# Mutating a minibinder against a Bradyrhizobium PepSY domain

The starting design is a 63-residue minibinder that lays three of its β-strands against the strands and loops of a PepSY domain-containing protein from Bradyrhizobium.

Target sequence: MSEDQIKLSGKIVHVFAHRFVVQTAKGAVLADLTPHGADLVKLRIGADVELEGEQKPSELRVTRFTCGRESVTIQHKRKPDHGHHESADLATAIEAARAAGFEPVGTPRRKPKHFEIEGQRNGETYELHVELGGRIRKAKLVGSGHEAA

Starting binder sequence: SNYIDVPHDGKTYRLDKKILELLGIPDSPILAAKIMKDENGKEYLVVTYKDKGLTKIAVKPLQ

Predicted complex (target, then binder):
């Protein structure tokens, strides 16, 4: 079931790092994948895309990016609890971290609506916030010597 | 105020009413104005504005 999001389709005509401009039938729209979303999607001028997102005052924050037969969801909101057992929720969270390319290290910390998991990728340590249903909400690089908030 | 200052690389580009008119932007509320670089390093002025209740964007090369 869709939430209060808008859909549009068109052709990418400018790429500005994690932002881009899509020419639609109703005019040009500035869209933002956010830096997180830009790690999941490659933007190409000339590509025909379908976007779903939240309309912000000056740009569309993209939550779903479709190009060709591939769709990528960029999750910006938490998934509600599903009533799963706690051990199943942890296993789901660890599997999600591994599927995203992170190797979990240490002991996950459980919070009311998510797990906090440290994961390594390419020799760097990240703090992951994984919702109880297994969706990674946040992947923040932890610098050497700094604690994550 | 009769202008919008857009910071970029330690400099400020002033968008006054005359410049906005030359860009084809009506005398309407400006929601955002920013200079952005494309993948080749070319710079563009990107202005988001309201026009008759609709959000619109103008993208112009910065020369």

The binder's Met36, Asp38, Tyr44 and Val46 gather around target Phe16, while its Tyr44 and Val59 meet target His14. Binder Ile57 covers a mostly hydrophobic patch, and Thr48 hydrogen-bonds to the backbone of target Ser58. Binder Lys34 lies near target Arg19, which is also positive.

All structures and binding outcomes here come from computation, and none has been measured. Each variant is compared with the baseline, the best design up to that point. Mutations always refer to the binder.

## p.Ile57Ala

Ile57, in the binder's fifth strand, rests against target Val21, Ala28, Val29 and Leu30. Trimming it to alanine is predicted to strengthen binding, and this variant becomes the baseline.

Ala57 still touches target Leu30 and forms a backbone-to-backbone hydrogen bond with target Ala28. Binder Val46 and Thr48 now reach Leu30, and binder Leu54 meets target Lys26, although Thr48 loses its hydrogen bond. Lys34 no longer sits close to target Arg19. The smaller side chain probably lets the two backbones approach closely enough to pair.

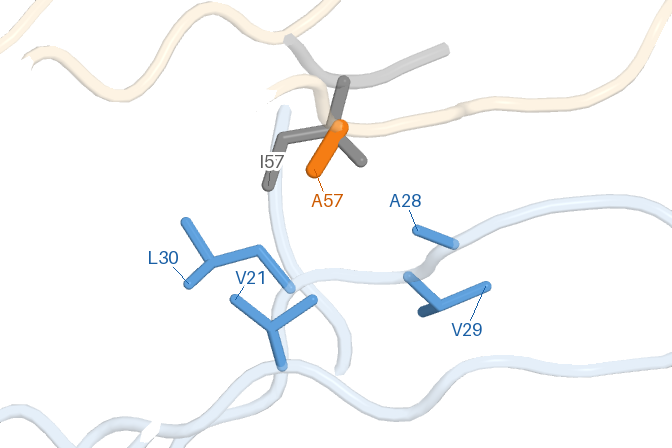
p.Ile57Ala beside target Val21, Ala28, Val29 and Leu30, with the old side chain gray, the new one orange and target residues blue. Dashes in these pictures mark polar contacts in a single prediction; the text counts only contacts that most of the models share.

## p.Val6Ile and p.Asp27Asn

Neither Val6, in the binder's first strand, nor Asp27, in a loop, has a lasting contact with the target. The pair is predicted to strengthen binding, so both mutations join p.Ile57Ala in the baseline.

The new residues also stay off the target, and binder Lys34 returns to the vicinity of target Arg19. These contacts do not explain the gain, and neither mutation can be credited individually.

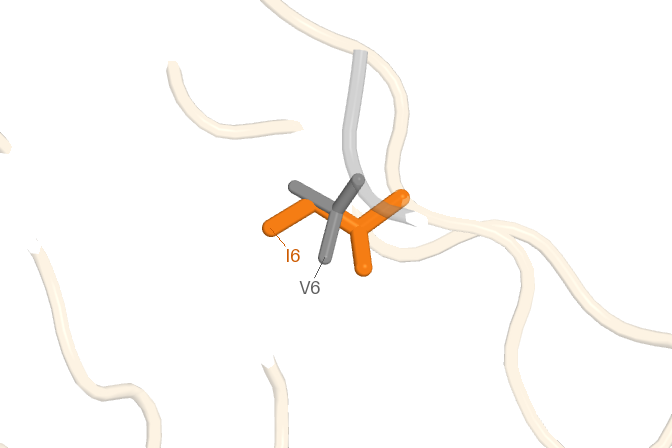
p.Val6Ile, with no target residue near enough to draw.

## p.Tyr44Arg and p.Lys56Arg

Binder Tyr44, in the fourth strand, lies against target His14 and Phe16, while Lys56, in the fifth, hydrogen-bonds to the backbone of target Lys26. Two arginines here are predicted to weaken binding, leaving the baseline unchanged.

Arg56 keeps the hydrogen bond and adds packing with target Lys26 and Gly27, but Arg44 touches only Phe16. Binder Leu54 loses Lys26, and Val59 loses target Val21. Giving up a ring beside His14 may be costly, though either mutation could be responsible.

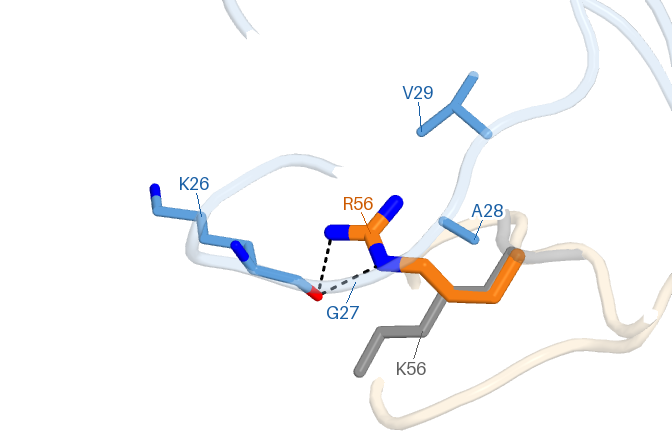
p.Lys56Arg near target Lys26, Gly27, Ala28 and Val29.

## p.Leu31Ala and p.Glu39Trp

Leu31, in the binder's third strand, grazes target Pro57 and Ser58, and the loop residue Glu39 brushes target Val15. Predicted binding weakens with these mutations, and neither is kept.

Ala31 settles against Ser58, Trp39 remains marginal despite its size, and binder Met36 gains target Leu30. The contacts offer no clear cause for the decline.

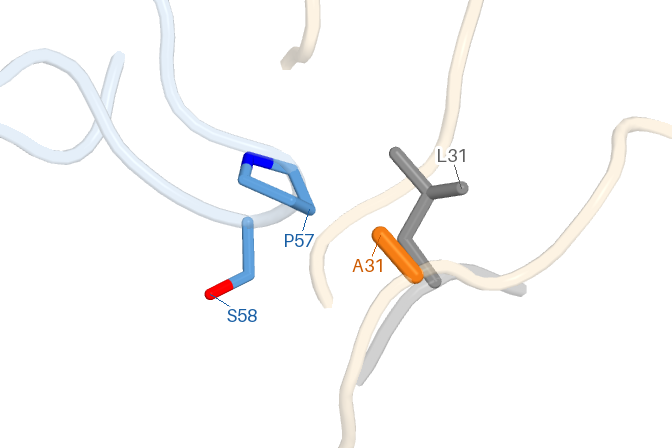
p.Leu31Ala beside target Pro57 and Ser58.

## p.Leu23Ser and p.Val59Leu

Binder Leu23 sits in the first helix without steady target contact, whereas Val59, in the fifth strand, touches target His14 and Val21. This combination is predicted to weaken binding greatly and is discarded.

Leu59 additionally reaches target Phe16, and binder Lys34 forms a salt bridge with target Glu59. Target Leu30 gains binder Met36 but loses Val46. The longer leucine may crowd the interface, or the polar Ser23 may unsettle the binder's fold.

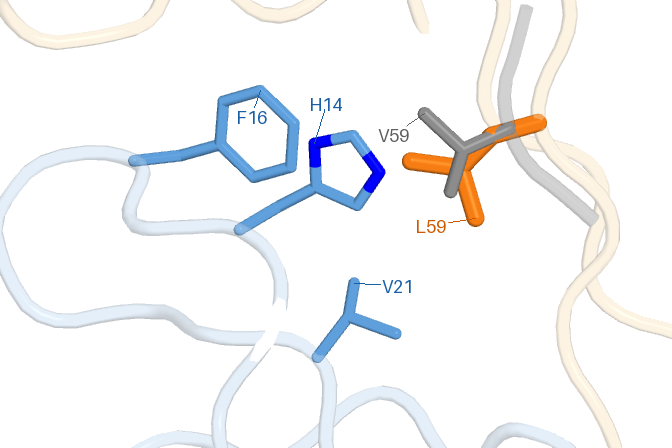
p.Val59Leu among target His14, Phe16 and Val21.

## p.Val59Pro

Here the binder's Val59, next to target His14 and Val21, changes alone. Proline is predicted to weaken binding, so valine stays.

Pro59 retains both neighbors, and binder Met36 picks up target Leu30. The cause may lie in the backbone: β-branched valine suits a strand, whereas proline restricts its geometry and lacks an amide hydrogen.

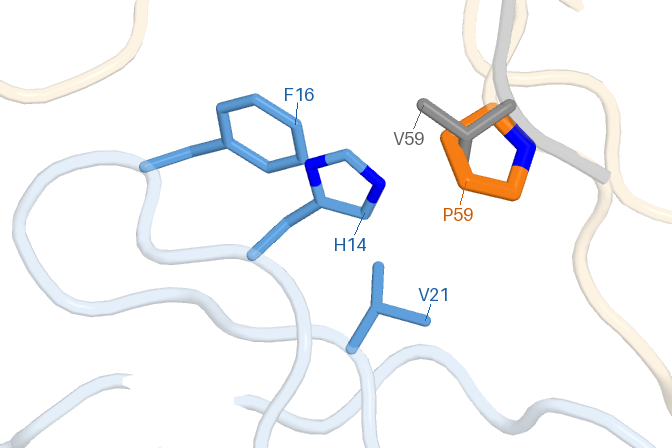
p.Val59Pro with target His14, Phe16 and Val21.

## p.Ala32Leu

Ala32, in the binder's third strand, makes only glancing contact with target Ser58. Leucine leaves predicted binding essentially unchanged and is not adopted.

Leu32 rests more fully on Ser58, and binder Thr48 regains its hydrogen bond to that residue's backbone. There seems to be room here, but a small polar loop residue offers little hydrophobic surface to bury.

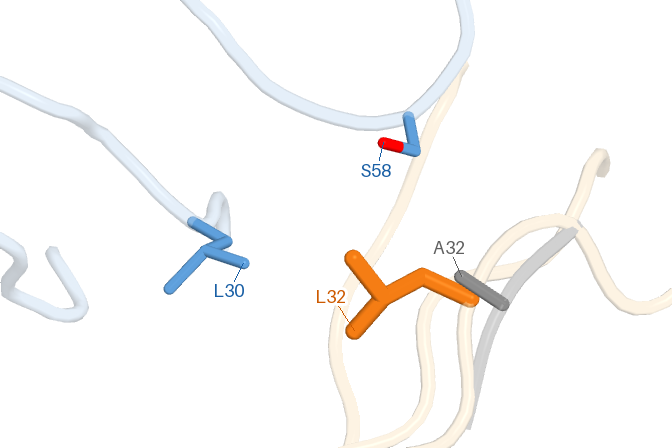
p.Ala32Leu near target Leu30 and Ser58.

## p.Leu31Ala and p.Glu39Asp

Binder Leu31, at the fringe of target Pro57 and Ser58, again becomes alanine, while Glu39, skimming target Val15, is shortened with its charge intact. The variant is predicted to weaken binding, and the baseline stands.

Ala31 again meets Ser58, and Asp39 lightly touches target Val15 and Ala17. Two very different residues at position 39 give similar results, which casts suspicion on the shared p.Leu31Ala without isolating it.

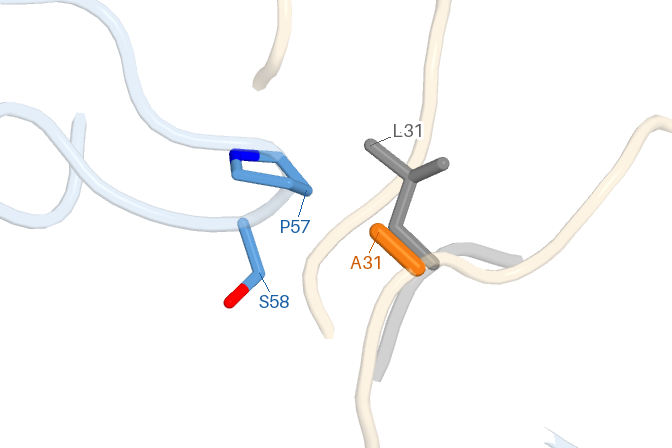
p.Leu31Ala next to target Pro57 and Ser58.

## p.Lys37Trp and p.Leu54Asn

Lys37, in the binder's third strand, skirts target Val15, Phe16 and Ala17, and Leu54, in the fifth, leans on target Lys26. Together the mutations are predicted to weaken binding and are left behind.

Trp37 stays peripheral, Asn54 has no lasting target contact, and binder Met36 gains target Leu30. Leucine can shelter the hydrocarbon stem of a lysine, so losing that contact is a plausible cause.

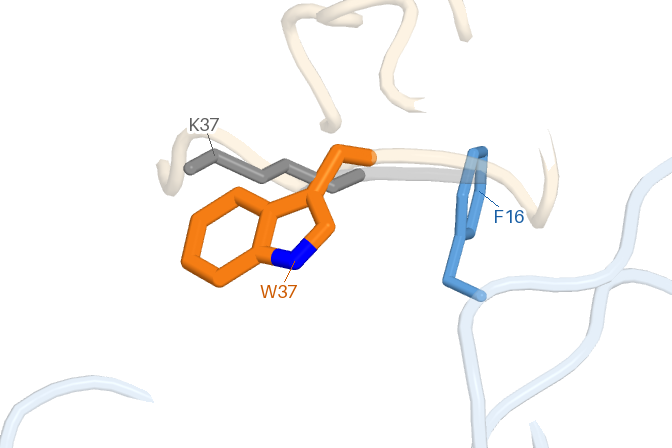
p.Lys37Trp near target Phe16, with the old binder overlaid on the new pose.

## p.Met36Ile and p.Tyr44Leu

Met36, in the binder's third strand, contacts target Phe16 and Arg19, while Tyr44 spans target His14 and Phe16. Replacing both is predicted to weaken binding sharply, and the baseline is retained.

The model finds no reliable arrangement of the complex, so new contacts cannot be read. Losing a flexible methionine and a flat ring at once may spoil the fit around Phe16.

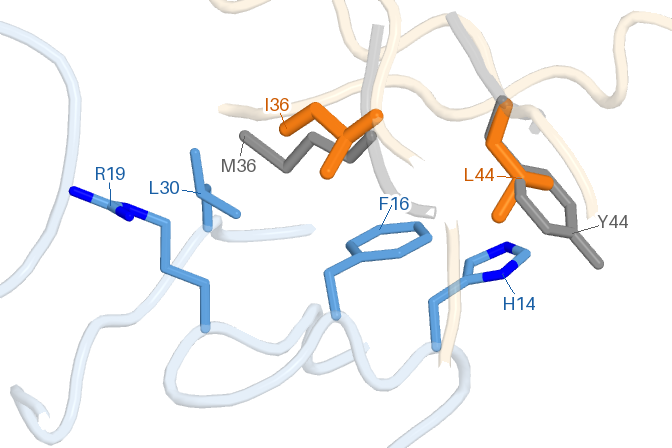
p.Tyr44Leu and p.Met36Ile with target His14, Phe16, Arg19 and Leu30, the variant overlaid on the earlier design's pose.

## p.Val46Thr

Val46, in the binder's fourth strand, bridges target Phe16 and Leu30. Threonine has a similar shape with a hydroxyl replacing one methyl. The swap is predicted to weaken binding and is dropped.

Thr46 keeps only Leu30. Binder Thr48 loses Leu30 and Thr55 loses target Ser58, while binder Leu31 and Ala32 settle on target Pro57 and Ser58, and Lys34 pairs with target Glu59. A hydroxyl held close to the backbone may fit poorly between these hydrophobic groups.

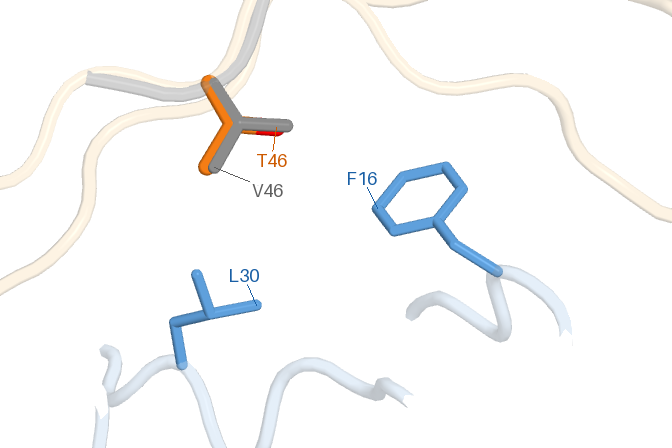
p.Val46Thr beside target Phe16 and Leu30, with the old binder overlaid on the new pose.

## p.Thr48Asp and p.Val59Leu

Binder Thr48, in the fourth strand, touches target Leu30 and Ser58, and Val59 adjoins target His14 and Val21. Predicted binding is much weaker for this pair, which is not carried forward.

The binder shifts. Asp48 keeps only Ser58, Leu59 again reaches target Phe16, and binder Val46 loses both Phe16 and Leu30. A charge beside Leu30 may be unfavorable, but both variants containing Leu59 fall steeply, so crowding is also a candidate.

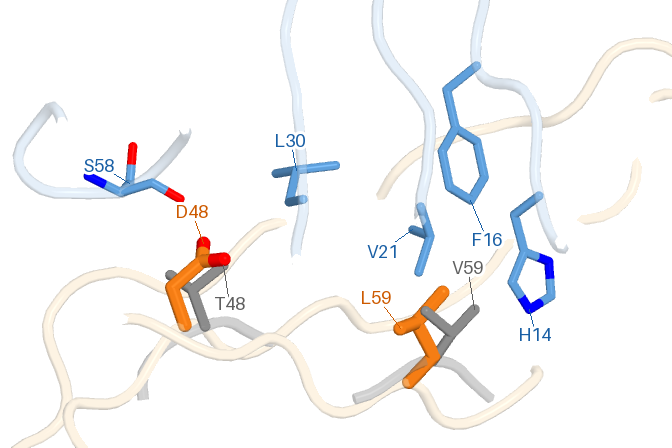
p.Val59Leu and p.Thr48Asp with target His14, Phe16, Val21, Leu30 and Ser58.

## p.Ala32Ile and p.Tyr44Leu

Binder Ala32 lies at the edge of target Ser58, and Tyr44 covers target His14 and Phe16. These mutations are predicted to weaken binding severely, so the baseline holds.

Ile32 meets Ser58, binder Thr48 loses it, and Leu44 contacts Phe16 without His14. Since position 32 tolerates leucine, the missing tyrosine is the likelier cause, although β-branched isoleucine could contribute.

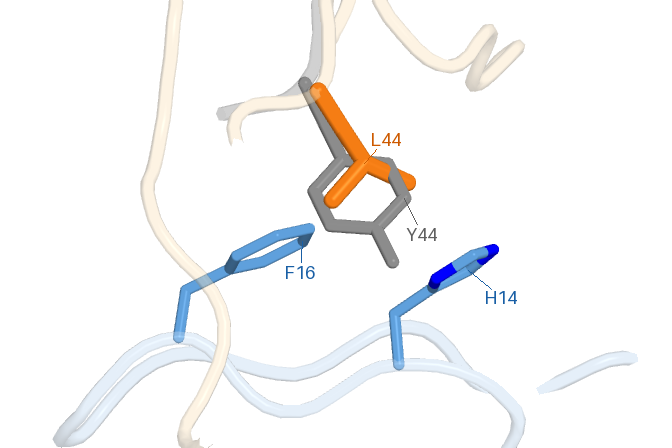
p.Tyr44Leu beside target His14 and Phe16.

## p.Val46Gln and p.Thr48Ser

Binder Val46 and Thr48 both touch target Leu30, with Val46 also on target Phe16 and Thr48 on target Ser58. Predicted binding holds about level, and the baseline is not replaced.

Gln46 keeps only Leu30, while Ser48 leaves it and hydrogen-bonds to the Ser58 backbone. Binder Met36 gains Leu30, and Val59 loses target Val21. The new bond may offset lost packing. Glutamine, unlike threonine, may also be long enough to hold its polar end clear of the hydrophobic patch.

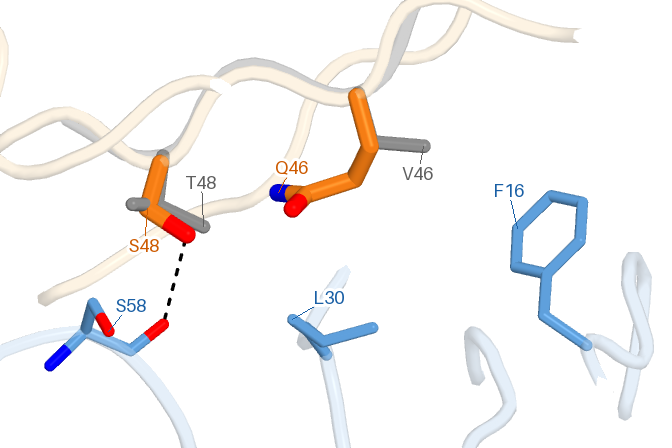
p.Thr48Ser and p.Val46Gln with target Phe16, Leu30 and Ser58.

## p.Tyr44Trp and p.Val59Asn

Binder Tyr44 and Val59 share target His14, and touch target Phe16 and Val21 respectively. The larger ring and polar amide together are predicted to weaken binding and are set aside.

The binder repositions, bringing its Glu39 against target Val15. Trp44 keeps both partners, while Asn59 hydrogen-bonds to His14 but loses Val21. That bond may not repay the lost hydrophobic contact, or tryptophan may be too bulky.

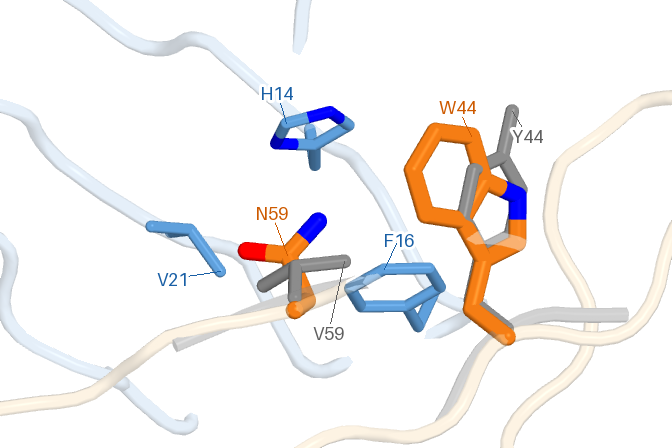
p.Val59Asn and p.Tyr44Trp with target His14, Phe16 and Val21, the old binder overlaid on the new pose.

## p.Lys37Val

Binder Lys37 only brushes target Val15, Phe16 and Ala17. Valine makes no appreciable difference to predicted binding, and lysine remains in the baseline.

Val37 has the same faint contacts, although the binder moves and its Met36 reaches target Leu30. Lysine's length and charge appear dispensable here.

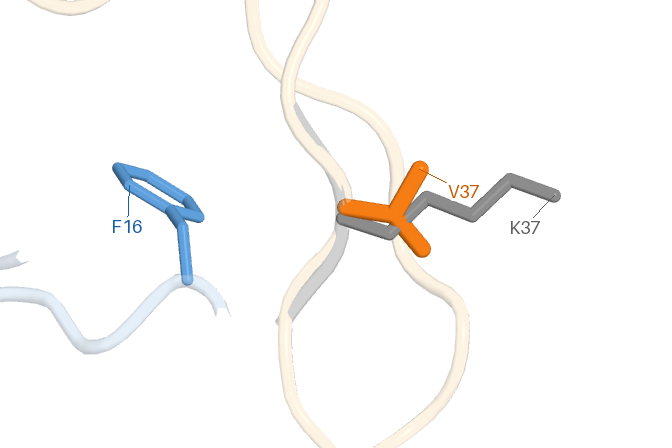
p.Lys37Val near target Phe16, with the old binder overlaid on the new pose.

## p.Lys37Ile and p.Asp38Ile

Binder Lys37 borders target Val15, Phe16 and Ala17, while its strand neighbor Asp38 lies against Phe16. Two isoleucines are predicted to weaken binding substantially, and neither is retained.

Ile37 grazes only Phe16, and Ile38 stays against it. Binder Val59 loses target Val21, while Lys34 gains target Glu59 and Met36 gains target Leu30. Because position 37 accepts the similar valine, suspicion falls on losing Asp38, which may stabilize the adjoining binder loop.

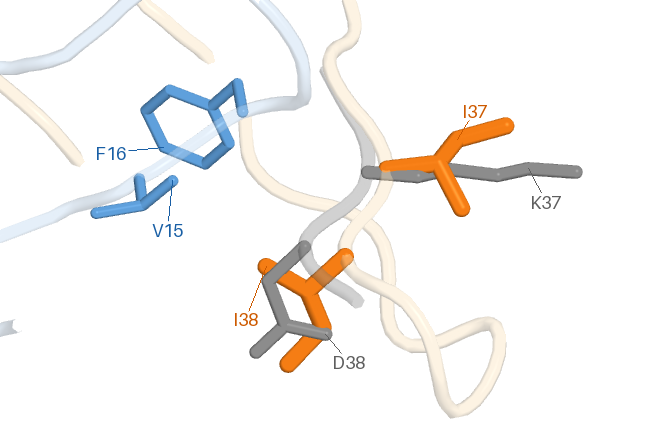
p.Asp38Ile and p.Lys37Ile beside target Val15 and Phe16.

## p.Lys56Gln

Binder Lys56 hydrogen-bonds to the backbone of target Lys26. Uncharged glutamine is predicted to weaken binding and is not taken up.

Gln56 preserves the bond, while binder Met36 gains target Leu30 and Val59 loses target Val21. That loss also occurs in a variant with unchanged predicted binding, so the contacts leave the cause unclear.

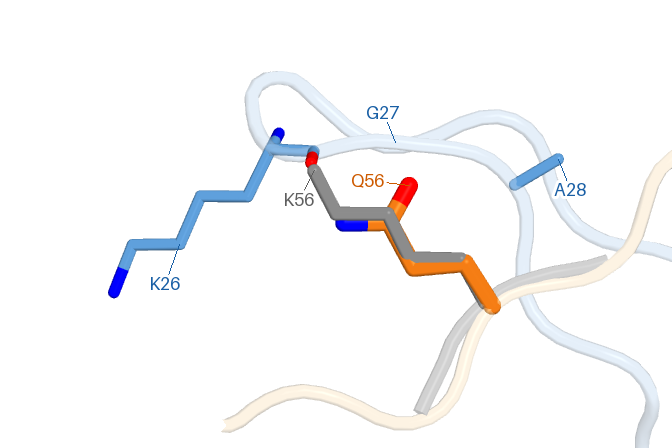
p.Lys56Gln near target Lys26, Gly27 and Ala28.

## The resulting design and what the target favors

The best design carries p.Val6Ile, p.Asp27Asn and p.Ile57Ala. It has a confidently modelled interface and is predicted to bind much more strongly than the starting design.

Final binder sequence: SNYIDIPHDGKTYRLDKKILELLGIPNSPILAAKIMKDENGKEYLVVTYKDKGLTKAAVKPLQ

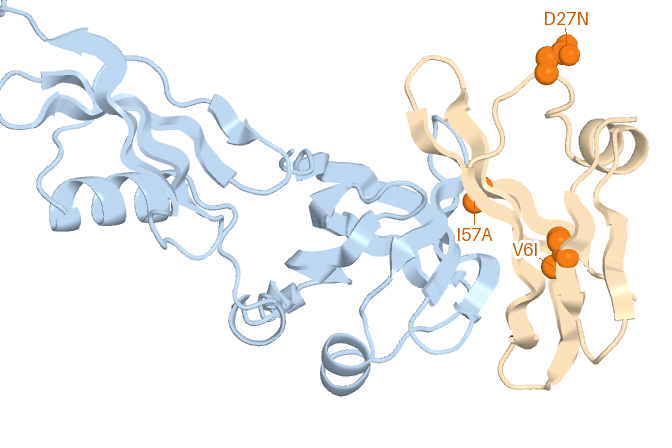
The final complex, with the target pale blue, the binder pale orange and side chains that differ from the start as orange spheres.

The predictions favor close backbone pairing with target Ala28, with a small alanine at binder position 57. Nearby, they favor keeping binder Lys56 and probably Leu54 against target Lys26. Binder Ile6 and Asn27 help as a pair, for reasons the interface does not reveal.

Around target His14, Phe16, Val21 and Leu30, the favored binder residues are aromatic Tyr44, compact hydrophobic Val46 and Val59, flexible Met36, Asp38, and a small hydroxyl-bearing residue at 48. Much of this evidence comes from paired mutations, and glutamine at 46 is tolerated alongside serine at 48. Peripheral positions 32 and 37 accept leucine and valine respectively, without benefit.

The predictions argue against proline at binder position 59 and threonine at 46. Less directly, they disfavor leucine at 44 or 59, aspartate at 48, isoleucine at 38 and alanine at 31. Extra contacts alone are a poor guide: neither binder Met36 reaching target Leu30 nor a salt bridge to target Glu59 accompanies any predicted gain in binding.